User: The target is the polymerase beta nucleotidyltransferase domain-containing protein from Alphaproteobacteria.
Target sequence: MAVTRSVAVYGFGSAFAKIGTPKIVANDVDLLILHQGVNLDSCRFAIACKRYLQDSVTYAHITMLSNTEEKHCQFIKTAQAVRLGTIHEACIGGDLKLLQRALRLLASPCKSHD
Starting design, an antibody Fv with heavy chain (HC) and light chain (LC), each numbered sequentially along its own chain: VH: EVQLVQSGAELKKPGESLKISCKASGYSFTSKTIVWVRQMPGEGLEWMGSIYPGDSDTRYSLSFEGRVTFSVDKSTTTAYLQWSSLKVSDSAIYYCARTAVLENGGVVLAPWGQGTLVTVSS VL: DIVMTQSPSSLSASVGDRVTITCRASQSSNYLFNWYQQKPGKAPKVLIYAASTLASGIPSRFSGSGSGSHFTLTISSLQPEDFATYYCQELSLDVLFTFGQGTKVEIK

The two are predicted to dock like this:
Amino acid sequence: MAVTRSVAVYGFGSAFAKIGTPKIVANDVDLLILHQGVNLDSCRFAIACKRYLQDSVTYAHITMLSNTEEKHCQFIKTAQAVRLGTIHEACIGGDLKLLQRALRLLASPCKSHD
Amino acid sequence: EVQLVQSGAELKKPGESLKISCKASGYSFTSKTIVWVRQMPGEGLEWMGSIYPGDSDTRYSLSFEGRVTFSVDKSTTTAYLQWSSLKVSDSAIYYCARTAVLENGGVVLAPWGQGTLVTVSS
Amino acid sequence: DIVMTQSPSSLSASVGDRVTITCRASQSSNYLFNWYQQKPGKAPKVLIYAASTLASGIPSRFSGSGSGSHFTLTISSLQPEDFATYYCQELSLDVLFTFGQGTKVEIK
Repeated sequence: MAVTRSVAVYGFGSAFAKIGTPKIVANDVDLLILHQGVNLDSCRFAIACKRYLQDSVTYAHITMLSNTEEKHCQFIKTAQAVRLGTIHEACIGGDLKLLQRALRLLASPCKSHD
Repeated sequence: EVQLVQSGAELKKPGESLKISCKASGYSFTSKTIVWVRQMPGEGLEWMGSIYPGDSDTRYSLSFEGRVTFSVDKSTTTAYLQWSSLKVSDSAIYYCARTAVLENGGVVLAPWGQGTLVTVSS
Repeated sequence: DIVMTQSPSSLSASVGDRVTITCRASQSSNYLFNWYQQKPGKAPKVLIYAASTLASGIPSRFSGSGSGSHFTLTISSLQPEDFATYYCQELSLDVLFTFGQGTKVEIK
């Protein structure tokens, strides 16, 4: 059975503490990639997505967890991580653009002169 | 239990000032954003803006910037919405709501206050 | 600017009908997409969050789907308590929060 490969991307830490108000200029941004982790292809896809995000958002600190690891540690609930989107294998370019746009707005170090 | 309890209905005349309140309880007031939403009679929901009580950092939607002021009082865990000079077109129901991060990382507005009806007429 | 357009603006339906409401964003977004139900005189309540996740306590006849710029709320078998106005809502980084104009579901 073919499984459509995708990863969920979450934000956590100080950059995401103030949902719905003007962005705090953050020196770094904490991201989580949650991947299926059910076979080699899903893990390889998750690693590729990490590279794409890291290349686009060089200030990001990116953590990866499989669905199984997340069930065990409950990181998303504990960190109150915010879901930012999903990168689908069929739509990588478009999905990445949406994430990059969001992350660029959050991490602007010169927000006050706008 | 997380609750937002709003002040009662207001009957005002054009040009008067008004400050309505949203009392929060059951959670750490400084840790979650408060959102204000207007609903004009027979119309939909309209985001007015947001305030983070931890530092009073505030964002107004373009339609409301310069027309209203948000504030908070941390000691009473109360958020405020105020006008310096009301217009008849300000007649509406005003809701406060809290942001909530749910399991799976979704962000919603919950809970909502019960709404404050503001009627401005001569 | 992101504009959320719901379709239809209103509809009339009978108990037991399958109801579908669509919401279209002017830009593609996967950030956060929610559905709310509002009954007359009451504050809105969350039905669906993150496009397809059913909120706690909401009956399974409600479902959400979609991604990008096109989202759908479905009520598989309309019940008397489902006559209400439904709003889509997106958390947009450009505007922060955007509501659709609403869809009023009325009894036929």
The structures and binding effects discussed here are computed predictions, not measurements. The first trial makes two substitutions in the starting design, HC S31M in CDR-H1 and HC G105Y in CDR-H3. What happens?

Advisor: The pair is predicted to impair binding severely, so the starting design remains the best design so far. Before the change, HC S31 only brushes target A17, while the backbone of HC G105 hydrogen-bonds with the backbone of target R83. The model finds no reliable placement for the double variant, so its new contacts can't be read. Glycine has no side chain, and a bulky tyrosine may not fit so close to the target, but this trial can't separate the two substitutions.

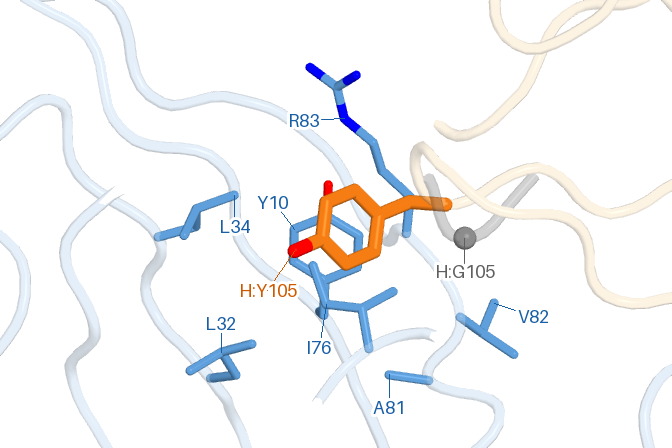
HC G105Y laid onto the earlier design's pose, with the old side chain in gray, the new one in orange and target residues, including Y10, V82 and R83, in blue. Dashes in these pictures mark polar contacts in a single prediction; a bond that most other predictions lack is treated as absent in the text.

User: The next trial is HC D57Y, in CDR-H2. How does tyrosine compare with aspartate there?

Advisor: It underperforms in silico, by a plain margin, and is not carried forward. HC D57 lies against target K18 and forms a salt bridge with it. HC Y57 rests on target T21 and K23 instead. The likely reason is charge: tyrosine is neutral and can't replace the acid's attraction to a lysine, even though it finds new surface to touch.

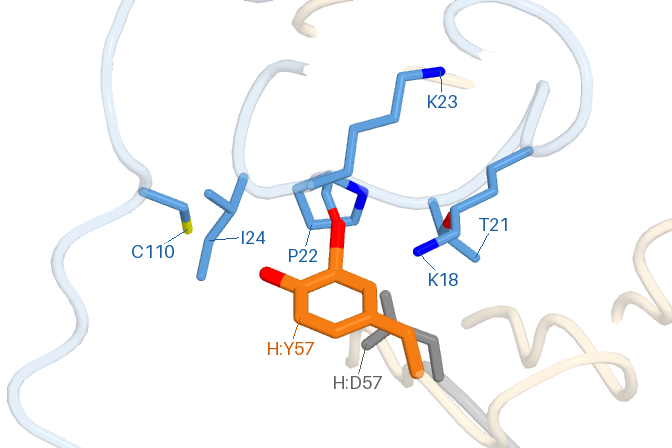
HC D57Y near target K18, T21, P22 and K23.

User: What about HC N104L, in CDR-H3?

Advisor: By the model, this variant is much less likely to bind, and the starting design still stands. HC N104 makes only slight contact with target Y10 and R83, and the leucine variant has no pose the model trusts. Those slight contacts don't account for so large a loss. Exchanging a polar side chain for a greasy one near a charged arginine may contribute, but that is a tentative reading.

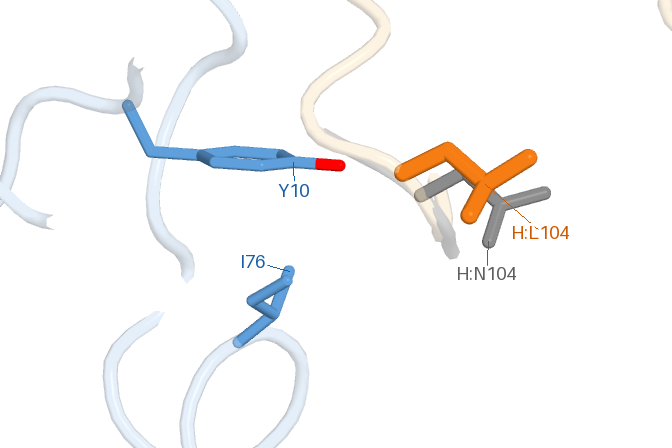
HC N104L laid onto the earlier design's pose, near target Y10 and I76.

User: Now two neighbours in CDR-L1 change together: LC Y31N and LC L32F. What does the trial show?

Advisor: Binding is predicted to stay about the same, so neither substitution is carried forward. LC Y31 packs against target L84; LC N31 gives that up for a side-chain hydrogen bond to the backbone of L84. LC L32 just grazes target V82 and R83, whereas LC F32 reaches L84, A102 and L106. The larger aromatic ring plausibly gains apolar contact while the loss of tyrosine's ring offsets it, though the pair alone can't prove that.

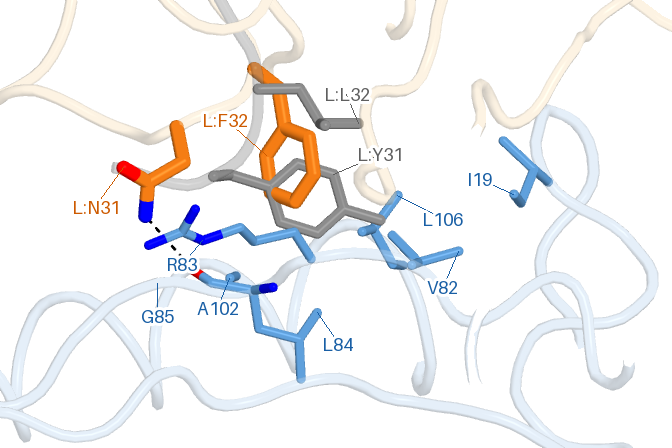
LC Y31N and LC L32F near target R83, L84, A102 and L106.

User: The next trial pairs HC G105A with LC F97W in CDR-L3. Does the design tolerate them?

Advisor: No, the combination is predicted to weaken binding greatly, and the best design so far is unchanged. HC G105 contributes its backbone pairing with target R83, and LC F97 packs on target G20. With both replaced, the predicted complex is too uncertain to show what either new residue touches. The blame can't be assigned from this trial: alanine adds a side chain where there was none, and tryptophan enlarges an aromatic one.

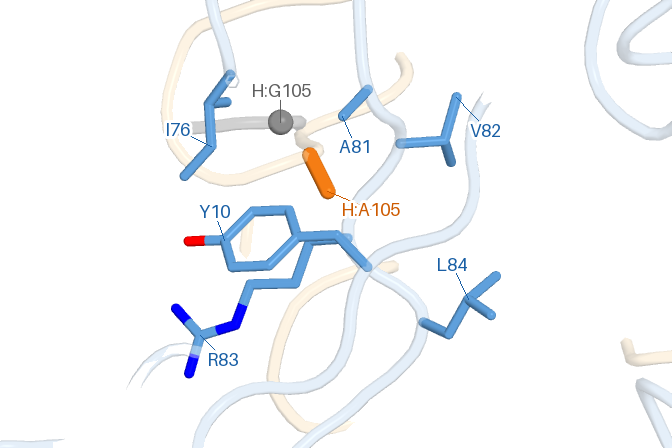
HC G105A laid onto the earlier design's pose, near target Y10, V82 and R83.

User: What does LC L93F do, also in CDR-L3?

Advisor: It makes no real difference to predicted binding, and LC L93 stays. The leucine packs on target A102; the phenylalanine keeps that contact and adds target V82. Both side chains are apolar, which probably explains why the site accepts either, but the extra contact brings no predicted gain.

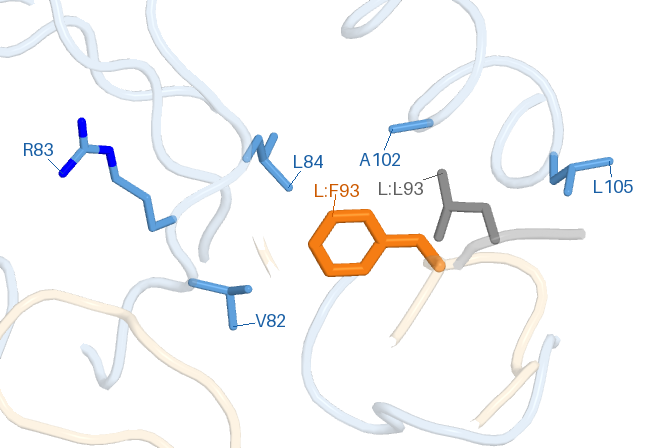
LC L93F near target V82, L84, A102 and L105.

User: Here HC G105A is tried without the LC substitution. Is alanine acceptable by itself?

Advisor: It is predicted to bind far more weakly than the best design so far, which is still the starting design. Again the model gives no dependable pose, so the fate of the backbone pairing with target R83 is unknown. Even one added methyl group seems to be too much here, perhaps because space is tight. Alanine alone is therefore enough for a large predicted loss, while the effect of LC F97W remains unresolved.

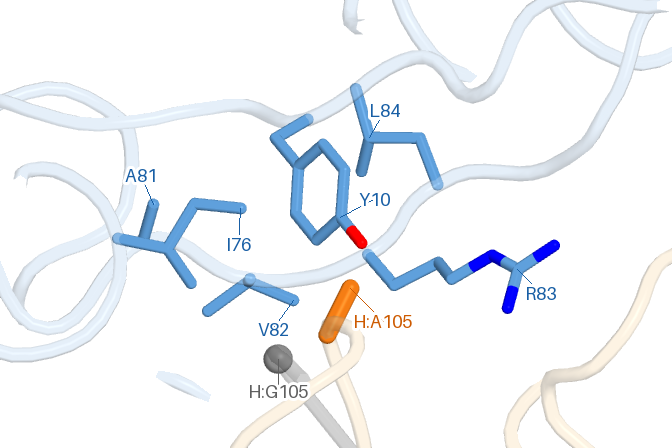
HC G105A as a single substitution, laid onto the earlier design's pose near target A81, V82 and R83.

User: Back to LC position 93, this time with a charged residue: LC L93E. How does it fare?

Advisor: It is predicted to impair binding severely, and it is dropped. LC L93 rests against target A102, an apolar partner, and no trustworthy pose emerges for the glutamate. A likely cause is the cost of placing a negative charge where an apolar side chain had been packed.

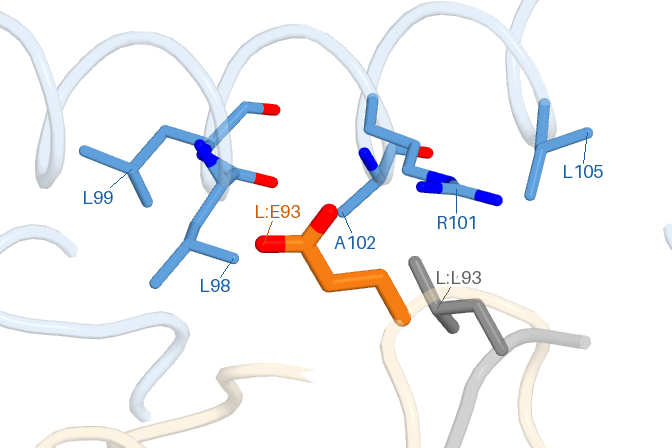
LC L93E laid onto the earlier design's pose, near target L98, R101 and A102.

User: HC I51V in CDR-H2 is a much smaller change. Does it matter?

Advisor: Hardly: the two designs are predicted to bind about equally well, and the isoleucine is retained. Either residue makes only marginal contact with target T21. Valine is also apolar and just one carbon smaller, so a similar result is unsurprising.

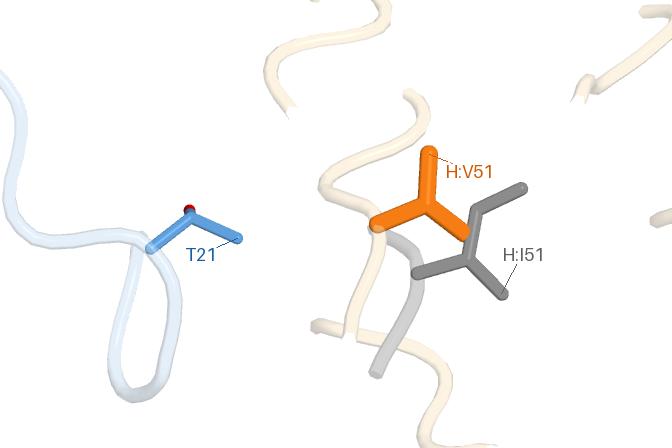
HC I51V near target T21.

User: Two CDR-L3 leucines become isoleucines in the next trial, LC L91I and LC L96I. Does the swap preserve binding?

Advisor: The double variant is less likely to bind, by the model, and both leucines remain. LC L91 packs on target I19, but LC I91 scarcely reaches it. LC L96 packs on target G20 and T21, and LC I96 has no lasting contact with the target. Neighbouring LC V95 picks up G20 and P22, apparently without making up the difference. Leucine and isoleucine are equally apolar, so side-chain shape may matter, but the trial doesn't show which position is responsible.

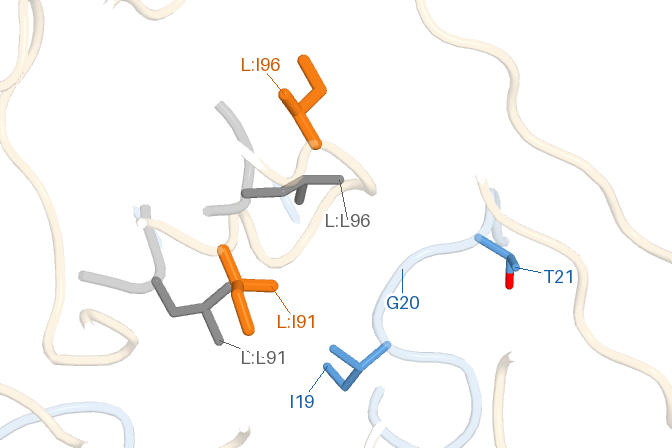
LC L91I and LC L96I near target I19, G20 and T21.

User: LC L32F now appears alone, with LC Y31 left in place. What is the result?

Advisor: It outperforms the starting design in silico by a plain margin and becomes the best design so far, so LC F32 is carried forward. LC L32 had only light contact with target V82 and R83; LC F32 packs on target A102, L105 and L106. The broad, apolar ring probably suits this greasy patch better. Elsewhere, HC S50 gains packing on target G20 and HC V107 on I19, while HC V101 loses Q80. Since the same phenylalanine brought no net gain beside LC N31, tyrosine looks the better neighbour.

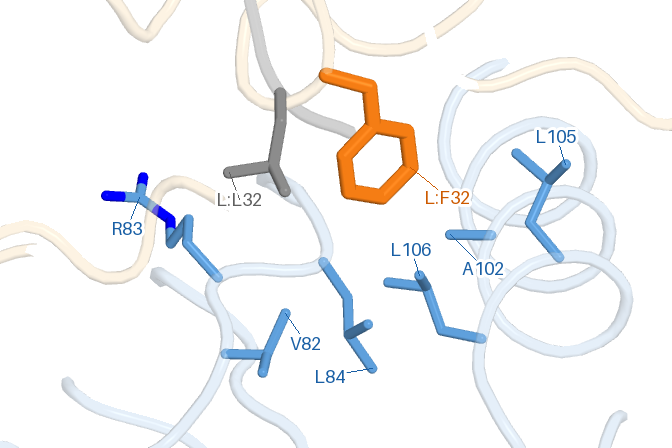
LC L32F near target L84, A102, L105 and L106.

User: On top of LC F32, the next trial adds HC N104D and LC L91F. Do they help?

Advisor: Together they are predicted to strengthen binding, again by a plain margin, and both are carried forward. Neither new side chain does much directly: HC D104 only skims target Y10, I76 and R83, and LC F91 shifts from slight contact with L105 and L106 to slight contact with I19. The clearest gain is at unchanged HC E103, which now forms a salt bridge with target K77. That attraction of opposite charges may explain the improvement, but the trial can't say which substitution brings it about.

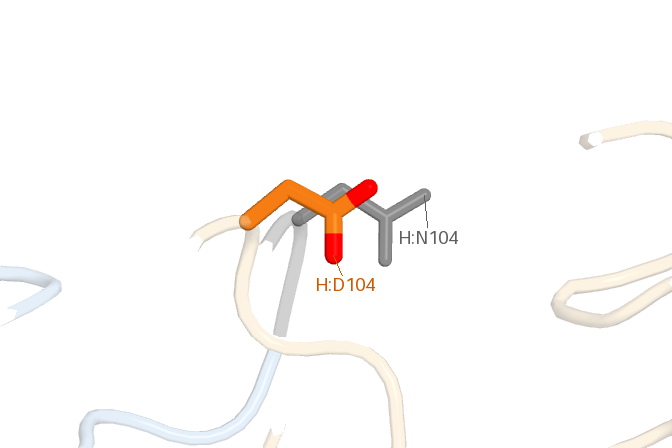
HC N104D, with no target residue close enough to be drawn.

User: With those three substitutions in place, LC Y31R is tried. Can arginine replace the tyrosine?

Advisor: It is predicted to bind much more weakly, so LC Y31 stays. In the best design so far, this tyrosine hydrogen-bonds to target R83 and T86 and packs on R83 and G85. LC R31 keeps only a faint touch on target L84. Repulsion between its positive charge and that of R83 is a plausible reason. LC F32 also loses its packing on A102.

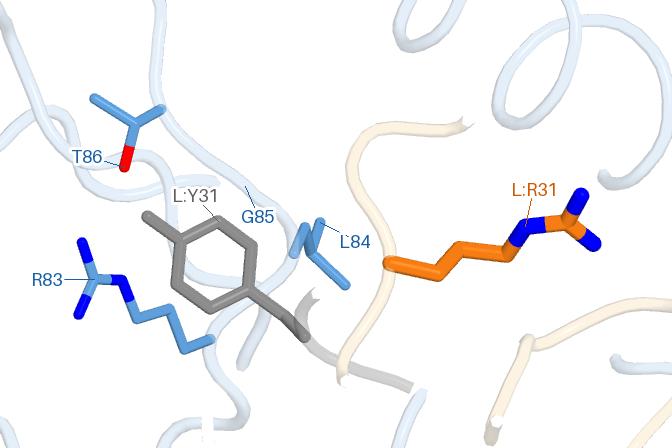
LC Y31R near target R83, L84, G85 and T86.

User: What follows from HC Y52S, in CDR-H2?

Advisor: Predicted binding is essentially unchanged, and the tyrosine is kept. HC Y52 packs on target K18, and so does the much smaller HC S52. The ring therefore seems dispensable, possibly because HC D55 and HC D57 supply the charge attraction that holds this lysine.

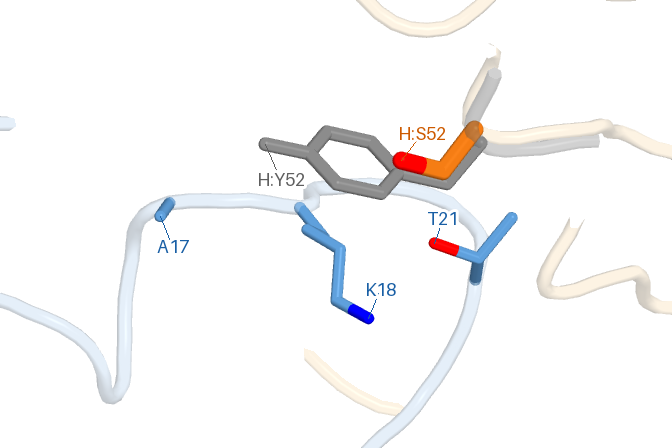
HC Y52S near target A17, K18 and T21.

User: And HC G105F, another aromatic residue at the glycine position?

Advisor: This one is also predicted to weaken binding greatly, and it is rejected. HC G105 pairs through its backbone with target R83, and the phenylalanine variant yields no pose worth interpreting. As with alanine and tyrosine, the likeliest problem is the presence of any side chain at all.

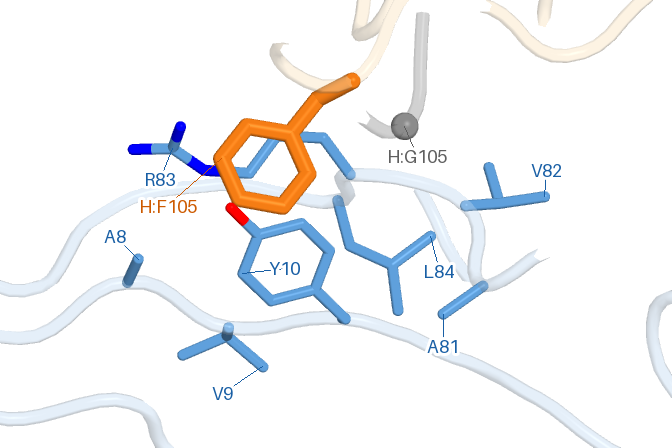
HC G105F laid onto the earlier design's pose, near target Y10, V82 and R83.

User: Which design comes out best overall?

Advisor: The best is the starting design with LC L32F, HC N104D and LC L91F, and it is predicted to bind far more tightly than the start.
Final design: VH: EVQLVQSGAELKKPGESLKISCKASGYSFTSKTIVWVRQMPGEGLEWMGSIYPGDSDTRYSLSFEGRVTFSVDKSTTTAYLQWSSLKVSDSAIYYCARTAVLEDGGVVLAPWGQGTLVTVSS VL: DIVMTQSPSSLSASVGDRVTITCRASQSSNYFFNWYQQKPGKAPKVLIYAASTLASGIPSRFSGSGSGSHFTLTISSLQPEDFATYYCQEFSLDVLFTFGQGTKVEIK

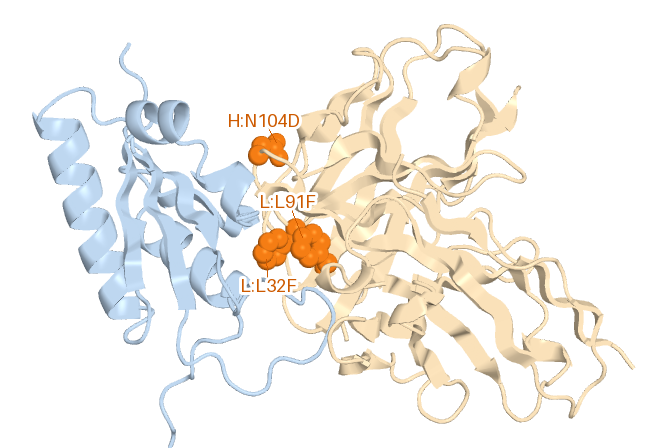
The whole final complex, with the target in pale blue, the binder in pale orange and the changed side chains as orange spheres.

User: What, then, does this target want from a binder?

Advisor: The predictions favor acids facing its lysines. HC D55 and HC D57 hold target K18, and losing the charge at HC 57 costs binding; HC E103 pairs with K77 in the final design. They also favor a bare glycine at HC 105, beside R83: alanine and phenylalanine each fail alone, and tyrosine fails alongside HC S31M.

On the light chain, position 31 favors tyrosine, which can both pack and hydrogen-bond around R83 to T86; arginine should be avoided. Position 32 favors phenylalanine against the apolar patch around A102. Position 93 accepts leucine or phenylalanine but not glutamate.

Some lessons stay open. Leucine at HC 104 is best avoided, while aspartate is favored only in company with LC L91F. Isoleucines at LC 91 and LC 96 are unfavorable as a pair. HC 51 tolerates valine and HC 52 tolerates serine, so neither looks like a promising place to seek large gains. HC K32, T33 and S50 hydrogen-bond to target Q80, I19 and G20 in the final model, but no trial changes them, so their importance is untested.